How can a small helical protein grip a surface where oily side chains lie among charged and polar ones? The binder must cover the hydrophobic groups while giving partners to any polar groups it shields from water. The target here is a DUF4258 domain-containing protein from the DPANN group, and the site spans several strands with neighbouring helices and loops.

The target sequence is: MDVSEALSIIKRGLKKEIVESKHFLDQCRDRNLEPASVREVLINNDLLGILEQDTDLYKILFFYEQRKDLNIILKILPDKRLRLVTLFPCYSERRKR

The starting binder, an 89-residue miniprotein, is: SIEELEQEAERLIDELYSMVFRRGEEDEELSDEMISMLGDIQYMADEMDEEELKKAIKVLKKMRKAAKKIPNLEDLYEEFKRLMSELMQ

Here is the predicted structure of the unmutated complex.
């Protein structure tokens, strides 16, 4: 699957019902992030980057805050829904490296 | 250089994501837990200096070796936890 096709599936999936893993929810709690607020960021912001880690496993980067971006590790399920596995922020300055 | 160390750590983490993801058919929850640990290391690496990155790379190489050698996923998960603890010291 090429990156352009994966991007289309991911963007469409973000507008559908998203499967949130226990670990994704734990990371939200540990970082004082509401899952609904994270979903709004993912839906409303441009994707800054995408890396295929394996077939149907992606690390995606979104604008989050002025100084921080948000990395999401997600799986594309057979029915094309997205399963959010975990998240972690990173400093926006890393985009320039 | 610190940039070379950062790139090496990133390559190791990317390789580990794939290895752990492929174990998900055995136990998706343990696979997700180990993927989450890798994300935590990636997050911490943003603030690591050169010496800390060298330590992280040694731990990541041990994780890669464990992922190749340990057939039982629960045993691999316990080894990942031990190695994560070693990194946090």
């Amino acid at each position: 699957m090429d990156v352009s096709e994966a991007l289309s599936i991911i963007k469409r999936g973000l507008k559908k019902e998203i499967v949130e893993s226990k670990h994704f929810l734990d990371q939200c709690r540990d970082r004082n992030l509401e899952p609904a607020s994270v979903r709004e960021v993912l839906i409303n912001n441009d994707l800054l980057g995408i890396l295929e880690q394996d077939t149907d496993l992606y690390k995606i980067l979104f604008f989050y805050e002025q100084r921080k971006d948000l990395n999401i590790i997600l799986k594309i399920l057979p029915d094309k829904r997205l399963r959010l596995v975990t998240l972690f922020p990173c400093y926006s300055e890393r985009r320039k490296r | 250089s610190i940039e070379e160390l950062e790139q090496e750590a990133e390559r190791l983490i990317d390789e580990l994501y794939s290895m752990v993801f492929r174990r998900g058919e055995e136990d998706e929850e343990l696979s997700d837990e180990m993927i989450s640990m890798l994300g935590d290391i990636q997050y911490m690496a943003d603030e690591m200096d050169e010496e800390e990155l060298k330590k992280a790379i040694k731990v990541l190489k041990k994780m890669r070796k464990a992922a190749k050698k340990i057939p039982n996923l629960e045993d691999l998960y316990e080894e990942f936890k031990r190695l994560m603890s070693e990194l946090m010291q």

Every structure and outcome here is a model's prediction, and none comes from an experiment. Substitutions are always in the binder, and each mutant is compared with the working design, the best one so far.

## Positions 14, 40 and 46

Could D14F, D40E and D46E together boost binding? No, predicted binding stays about level. On helix 1, F14 rests against target Q53, giving up the aspartate's hydrogen bond to it and salt bridge to target K59. On helix 2, E46 loses the hold on target C90, Y91 and R94, while E40 gains a salt bridge to target R31. Gains and losses may offset each other.

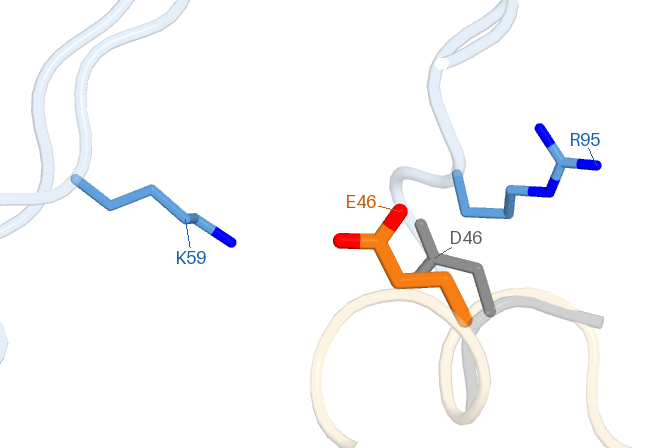
D46E with target K59 and R95, the old binder laid onto the new pose; in the close-ups the old side chain is gray, the new one orange and target residues blue. Only one of the repeated predictions is pictured each time, with dashes for its possible hydrogen bonds; only those that persist from model to model count as bonds in the text.

## Position 21

Does the F21W mutant bind less or more avidly than the working design? Less avidly, the model predicts. F21, on helix 1, lies against target D54, L57 and K75. Tryptophan keeps these contacts and adds a hydrogen bond to the backbone of target T55, so contacts alone do not explain the loss. The larger ring may fit less comfortably.

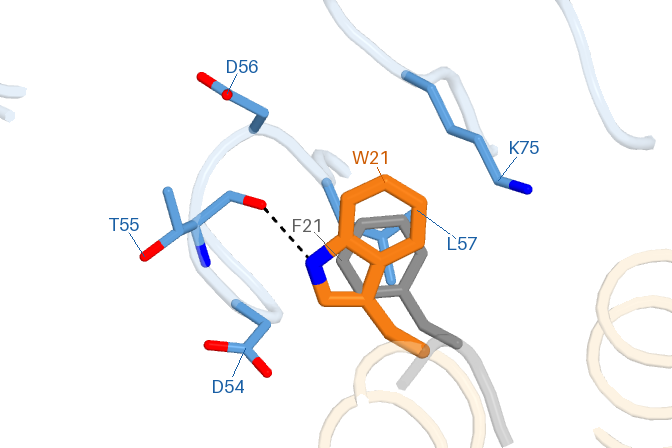
F21W with target D54, T55, D56, L57 and K75.

## Position 44

After M44F, does the binder hold the target more or less tightly? Apparently neither; computed binding is about the same. Neither side chain at this helix 2 position touches the target consistently, so the ring presumably has nothing to grip.

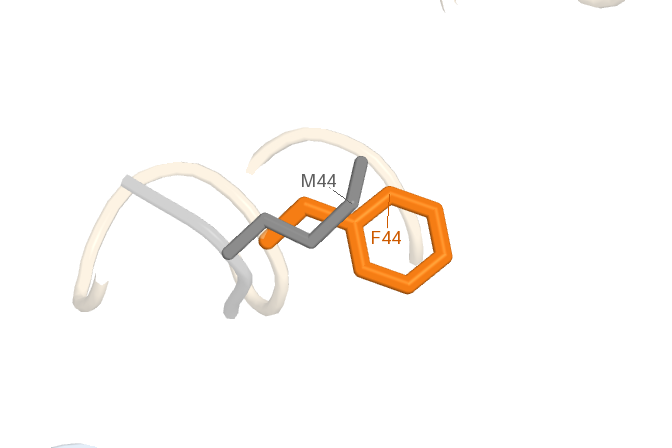
M44F, with no target residue near enough to draw.

## Position 47

Is the E47N mutant a weaker or stronger partner? Neither, by prediction. E47, on helix 2, touches and hydrogen-bonds to target Y91. The shorter asparagine loses that contact, and binder D46 loses its salt bridge to target R94. These interactions seem dispensable.

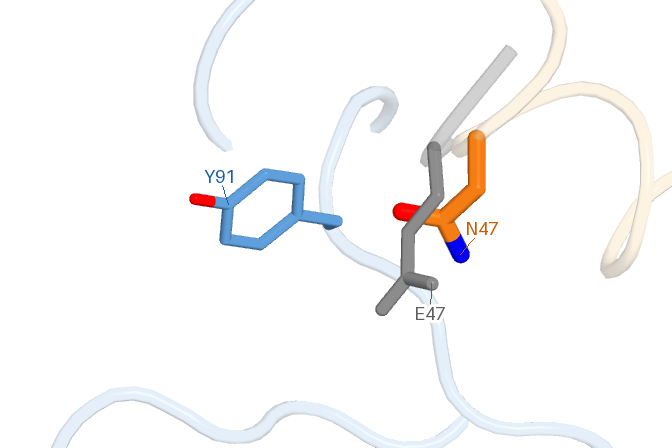
E47N with target Y91.

## Position 22

What does R22F do to binding? It sharply weakens predicted binding. R22, on helix 1, forms a salt bridge with target D54, and with phenylalanine there the model finds no reliable placement for the binder. A neutral ring cannot pair with a carboxylate, which suggests that this charge pair helps anchor the helix.

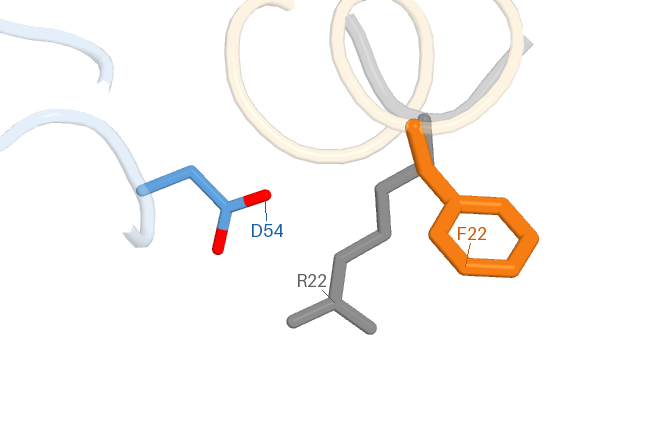
R22F with target D54.

## Positions 17, 21 and 47

Is binding better after Y17F, F21L and E47M? No, it is predicted to be far worse. The substitutions remove the hydroxyl from Y17, which lies against target Q53 and I73, the ring from F21, and the hydrogen-bonding group that E47 offers target Y91. No dependable complex emerges. Since E47N is tolerated, the helix 1 changes are likelier causes, though none is isolated.

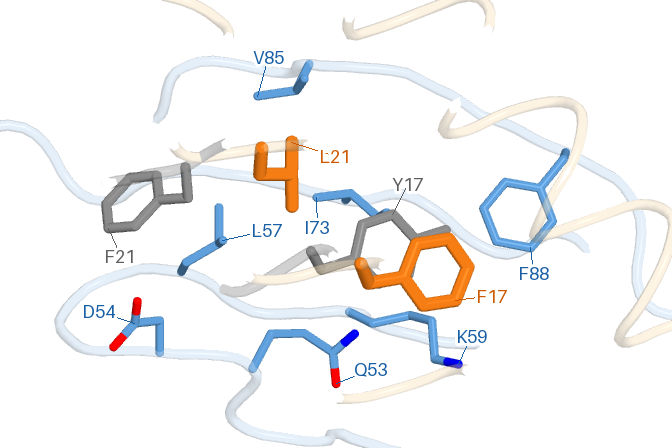
F21L and Y17F with target Q53, D54, L57, K59, I73, V85 and F88.

## Positions 17, 18 and 43

Could Y17I, S18L and Y43M boost binding? No, the model expects them to reduce it. I17 only grazes target Q53, L57 and I73, and L18 touches target D54 without serine's hydrogen bond. On helix 2, M43 keeps tyrosine's contact with target P89 but not F88. Binder D14 also loses its side-chain hydrogen bond to target Q53. These losses seem to outweigh gains elsewhere, including a salt bridge from binder E10 to target K59.

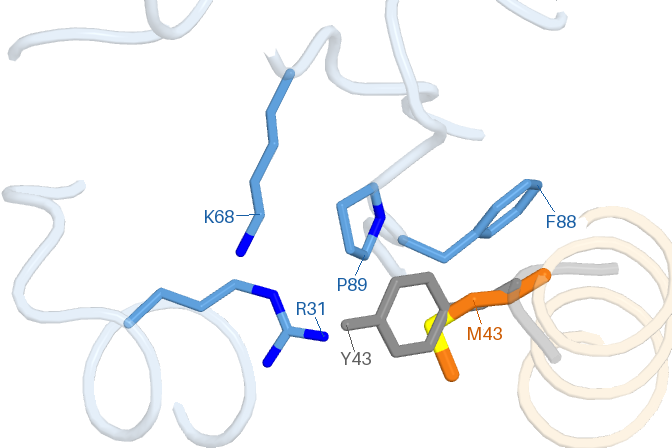
Y43M with target R31, K68, F88 and P89.

## Position 28

Does the E28Q mutant bind less or more avidly? About equally, in the model. E28, on helix 2, forms salt bridges with target K75 and R83. Glutamine still hydrogen-bonds to the lysine and leans on the arginine. A neutral polar group seems sufficient, perhaps because binder D32 also pairs with those charges.

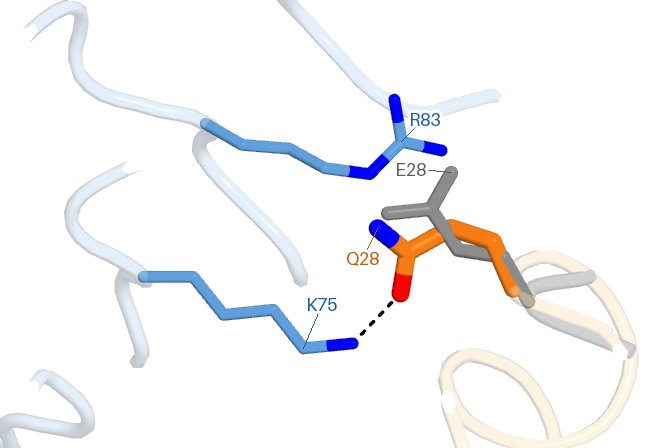
E28Q with target K75 and R83.

## Position 17

After Y17Q, does the binder hold on more or less tightly? Much more tightly, the prediction says. Tyrosine lies against target Q53 and I73, whereas glutamine makes a hydrogen bond to Q53, pairing amide with amide. Binder E10 and Q42 gain polar links to target K59, and binder S36 settles against target T86. A slimmer side chain that still satisfies Q53 may let both helices seat better. Y17Q enters the working design.

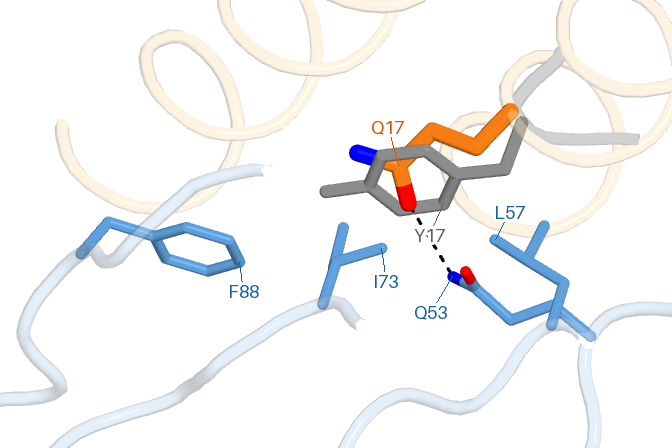
Y17Q with target Q53, L57, I73 and F88.

## Positions 14, 18 and 21

Is the mutant with D14M, S18N and F21K a weaker or stronger partner? Far weaker, as modelled. The binder shifts to a different pose, and none of the new side chains keeps a lasting contact. Gone are the links from D14 to target Q53 and K59, from S18 to target D54, and from F21 to target D54, L57 and K75. Helix 1 probably loses too much of its grip at once.

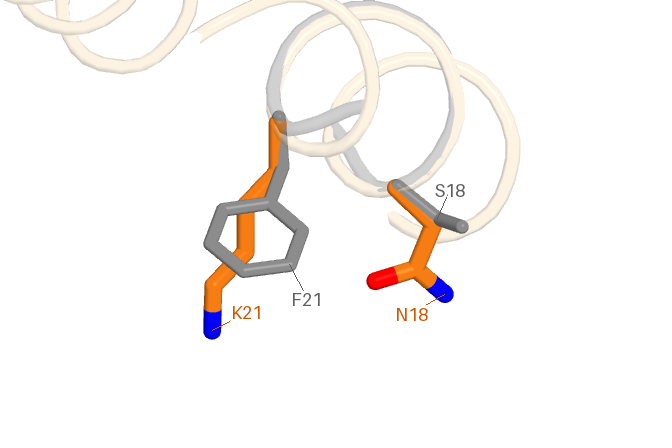
F21K and S18N, with the old binder laid onto the new pose and no target residue near enough to draw.

## Positions 3, 7 and 47

What do E3Y, Q7E and E47D do to binding? Nothing notable; predicted binding holds steady. Near the start of helix 1, Y3 meets target R97 where glutamate only brushes R94, and position 7 stays clear of the target. D47 turns a glancing contact with target Y91 into packing and a hydrogen bond. Such peripheral additions appear to offer little.

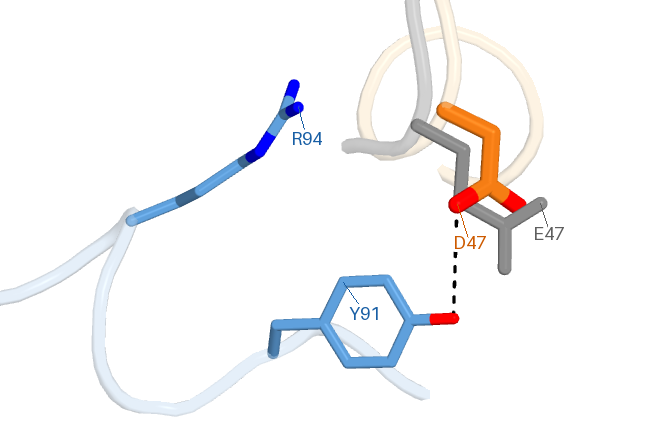
E47D with target Y91 and R94.

## Positions 3, 32 and 47

Is binding better after E3D, D32E and E47H? Yes, it is predicted to be better. On helix 2, E32 keeps aspartate's salt bridges to target K75 and R83 and its contact with V85, and the longer chain now lies along K75 too. H47 rests against target Y91, and the backbone of binder E33 gains a hydrogen bond to target H23. D3 has no regular target contact. Closer packing along helix 2 is a plausible cause, but no single substitution can take the credit. All three join Y17Q in the working design.

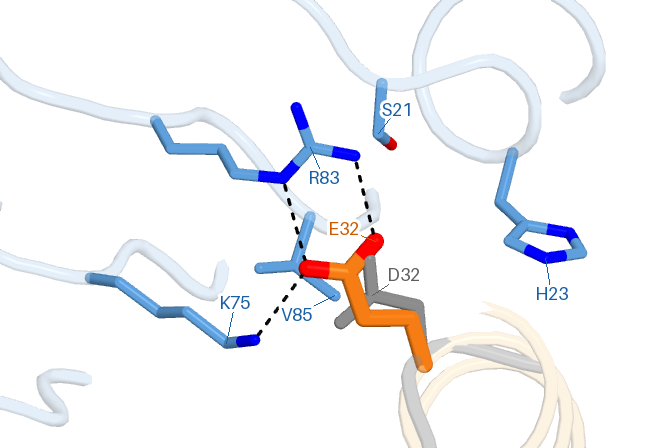
D32E with target S21, H23, K75, R83 and V85.

## Position 46

Could D46Q boost binding? No, computed binding stays roughly level. D46 hydrogen-bonds to the backbone of target Y91 and forms a salt bridge with target R94. Glutamine loses the charge pair but bonds to the backbone of target P89 and Y91, which may compensate. Binder E10 also lets go of target K59 without evident cost.

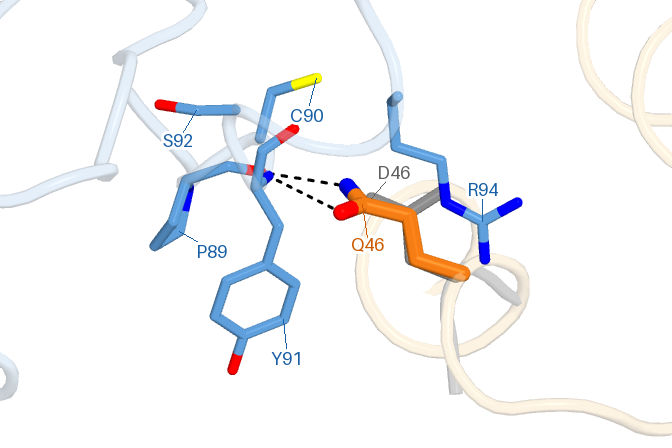
D46Q with target P89, C90, Y91, S92 and R94.

## Positions 21, 22 and 28

Does the mutant with F21L, R22E and E28D bind less or more avidly? Far less avidly, by prediction, and its position on the target is uncertain. The F21 ring is lost, and the acid that pairs with target K75 is shortened. R22E puts a negative charge where arginine pairs with target D54. Repulsion there would agree with the R22F result, but the effects cannot be separated.

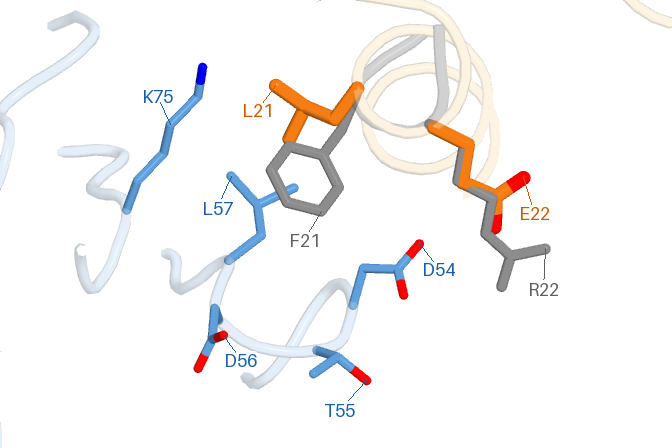
F21L and R22E with target D54, T55, D56, L57 and K75, the mutant laid onto the earlier design's pose.

## Positions 28, 32 and 47

After E28S, E32W and H47S, is binding tighter or looser? Much looser, the model suggests. The serines lose touch with target K75 and Y91, respectively. W32 lies against target R83 and V85 but cannot replace glutamate's salt bridges to K75 and R83. Although binder D27 picks up target R83, removing both acidic partners of K75 is probably costly.

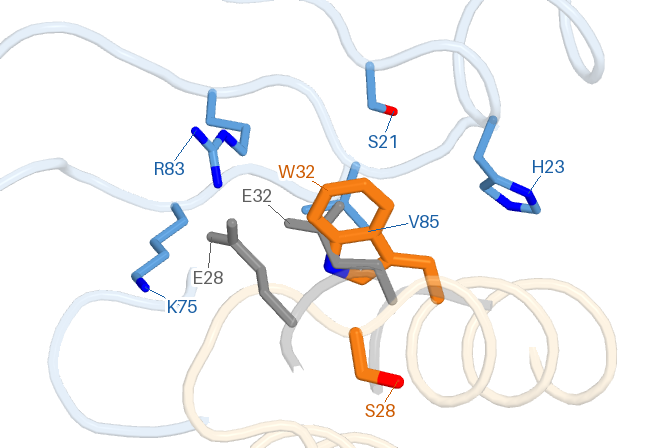
E32W and E28S with target S21, H23, K75, R83 and V85.

## Positions 21, 39 and 40

Is the mutant with F21Y, G39N and D40H a weaker or stronger partner? A far weaker one in the prediction, which settles on no clear binding mode. Tyrosine adds a hydroxyl to the ring beside target L57, and asparagine adds bulk where glycine skims target F88. Histidine replaces an acid that hydrogen-bonds to target Q27 and pairs with R31. Crowding or the lost charge could be responsible.

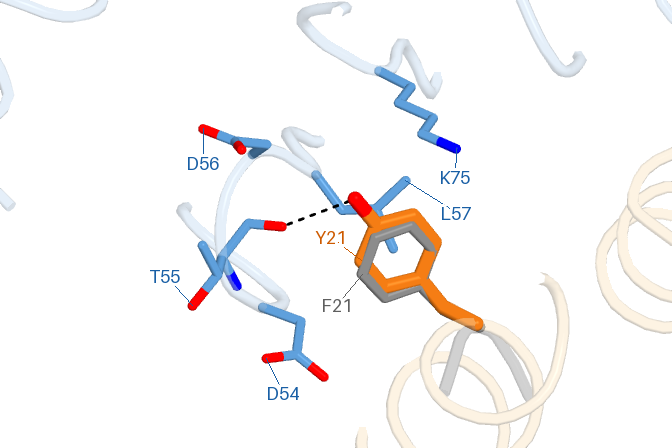
F21Y with target D54, T55, D56, L57 and K75.

## Positions 17, 33 and 42

What do Q17M, E33L and Q42Y do to binding? They greatly weaken predicted binding. M17 touches target Q53, I73 and F88 but lacks glutamine's hydrogen bond. On helix 2, L33 preserves the contacts with target H23, and Y42 those with target K59 and F88. Binder E6 and E10 lose contacts with target R94 and K59, respectively. Added hydrophobic contact may be a poor trade for the bond to Q53, although the other substitutions could contribute.

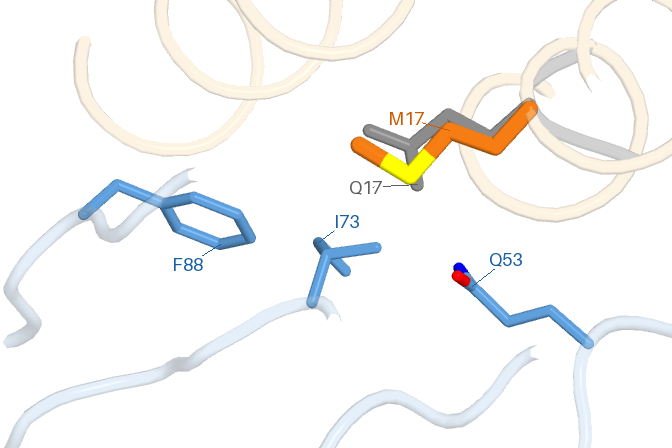
Q17M with target Q53, I73 and F88.

## Positions 17, 22 and 32

Is binding better after Q17E, R22H and E32D? No, the model makes it far worse. E17 keeps the hydrogen bond to target Q53 and gains a salt bridge to target K59, which binder E10 releases. H22 hydrogen-bonds to target D54 but lacks arginine's salt bridge. D32 keeps its charge pairs but no longer lies along target K75, and binder S18 loses its bond to the backbone of target Q53. The lost charge at position 22 is a reasonable suspect, though it is not isolated.

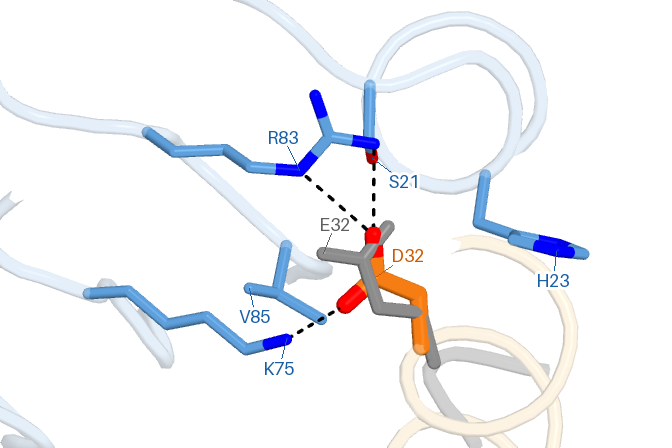
E32D with target S21, H23, K75, R83 and V85.

## Position 36

Could S36H boost binding? No, it is expected to reduce it. S36, on helix 2, nestles against target H23 and T86 and hydrogen-bonds to the latter. Histidine keeps that bond but leans on target H23 and Q27, while binder D40 loses its hydrogen bond to Q27. The ring may be crowding out its neighbour's interaction.

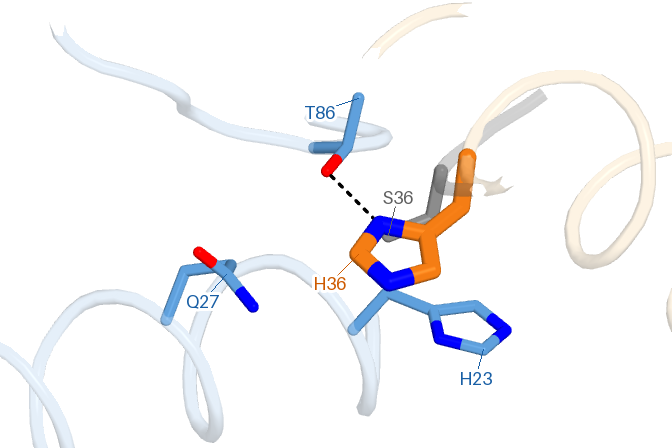
S36H with target H23, Q27 and T86.

## What the predictions favor

The best design carries E3D, Y17Q, D32E and E47H. It has a confidently modelled interface and is predicted to bind far better than the starting binder.

Its sequence is: SIDELEQEAERLIDELQSMVFRRGEEDEELSEEMISMLGDIQYMADHMDEEELKKAIKVLKKMRKAAKKIPNLEDLYEEFKRLMSELMQ

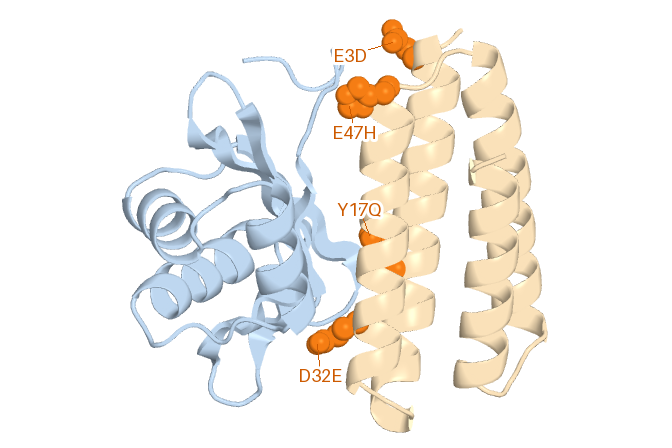
The final complex, with the target pale blue, the binder pale orange and side chains that differ from the start shown as orange spheres.

On helix 1, the predictions favor glutamine at position 17 for target Q53, phenylalanine at 21 against target L57 and K75, and arginine at 22 for target D54. Binder D14 and S18 add polar contacts to the same stretch, though neither is tested alone.

On helix 2, they favor an acid at 32, glutamate in the best design, facing target K75 and R83, supported by glutamate or glutamine at 28. A small hydrogen-bonding side chain at 36 suits target T86. In the final model, binder I35 covers target I73 and V85, and binder D40 engages target Q27 and R31. Positions 44, 46 and 47 tolerate the single substitutions tried.

The predictions argue against enlarging the side chains at 21 or 36, removing the positive charge at 22, or stripping both acids from 28 and 32 together. Across this site, well-sized polar partners tend to fare better than added hydrophobic bulk.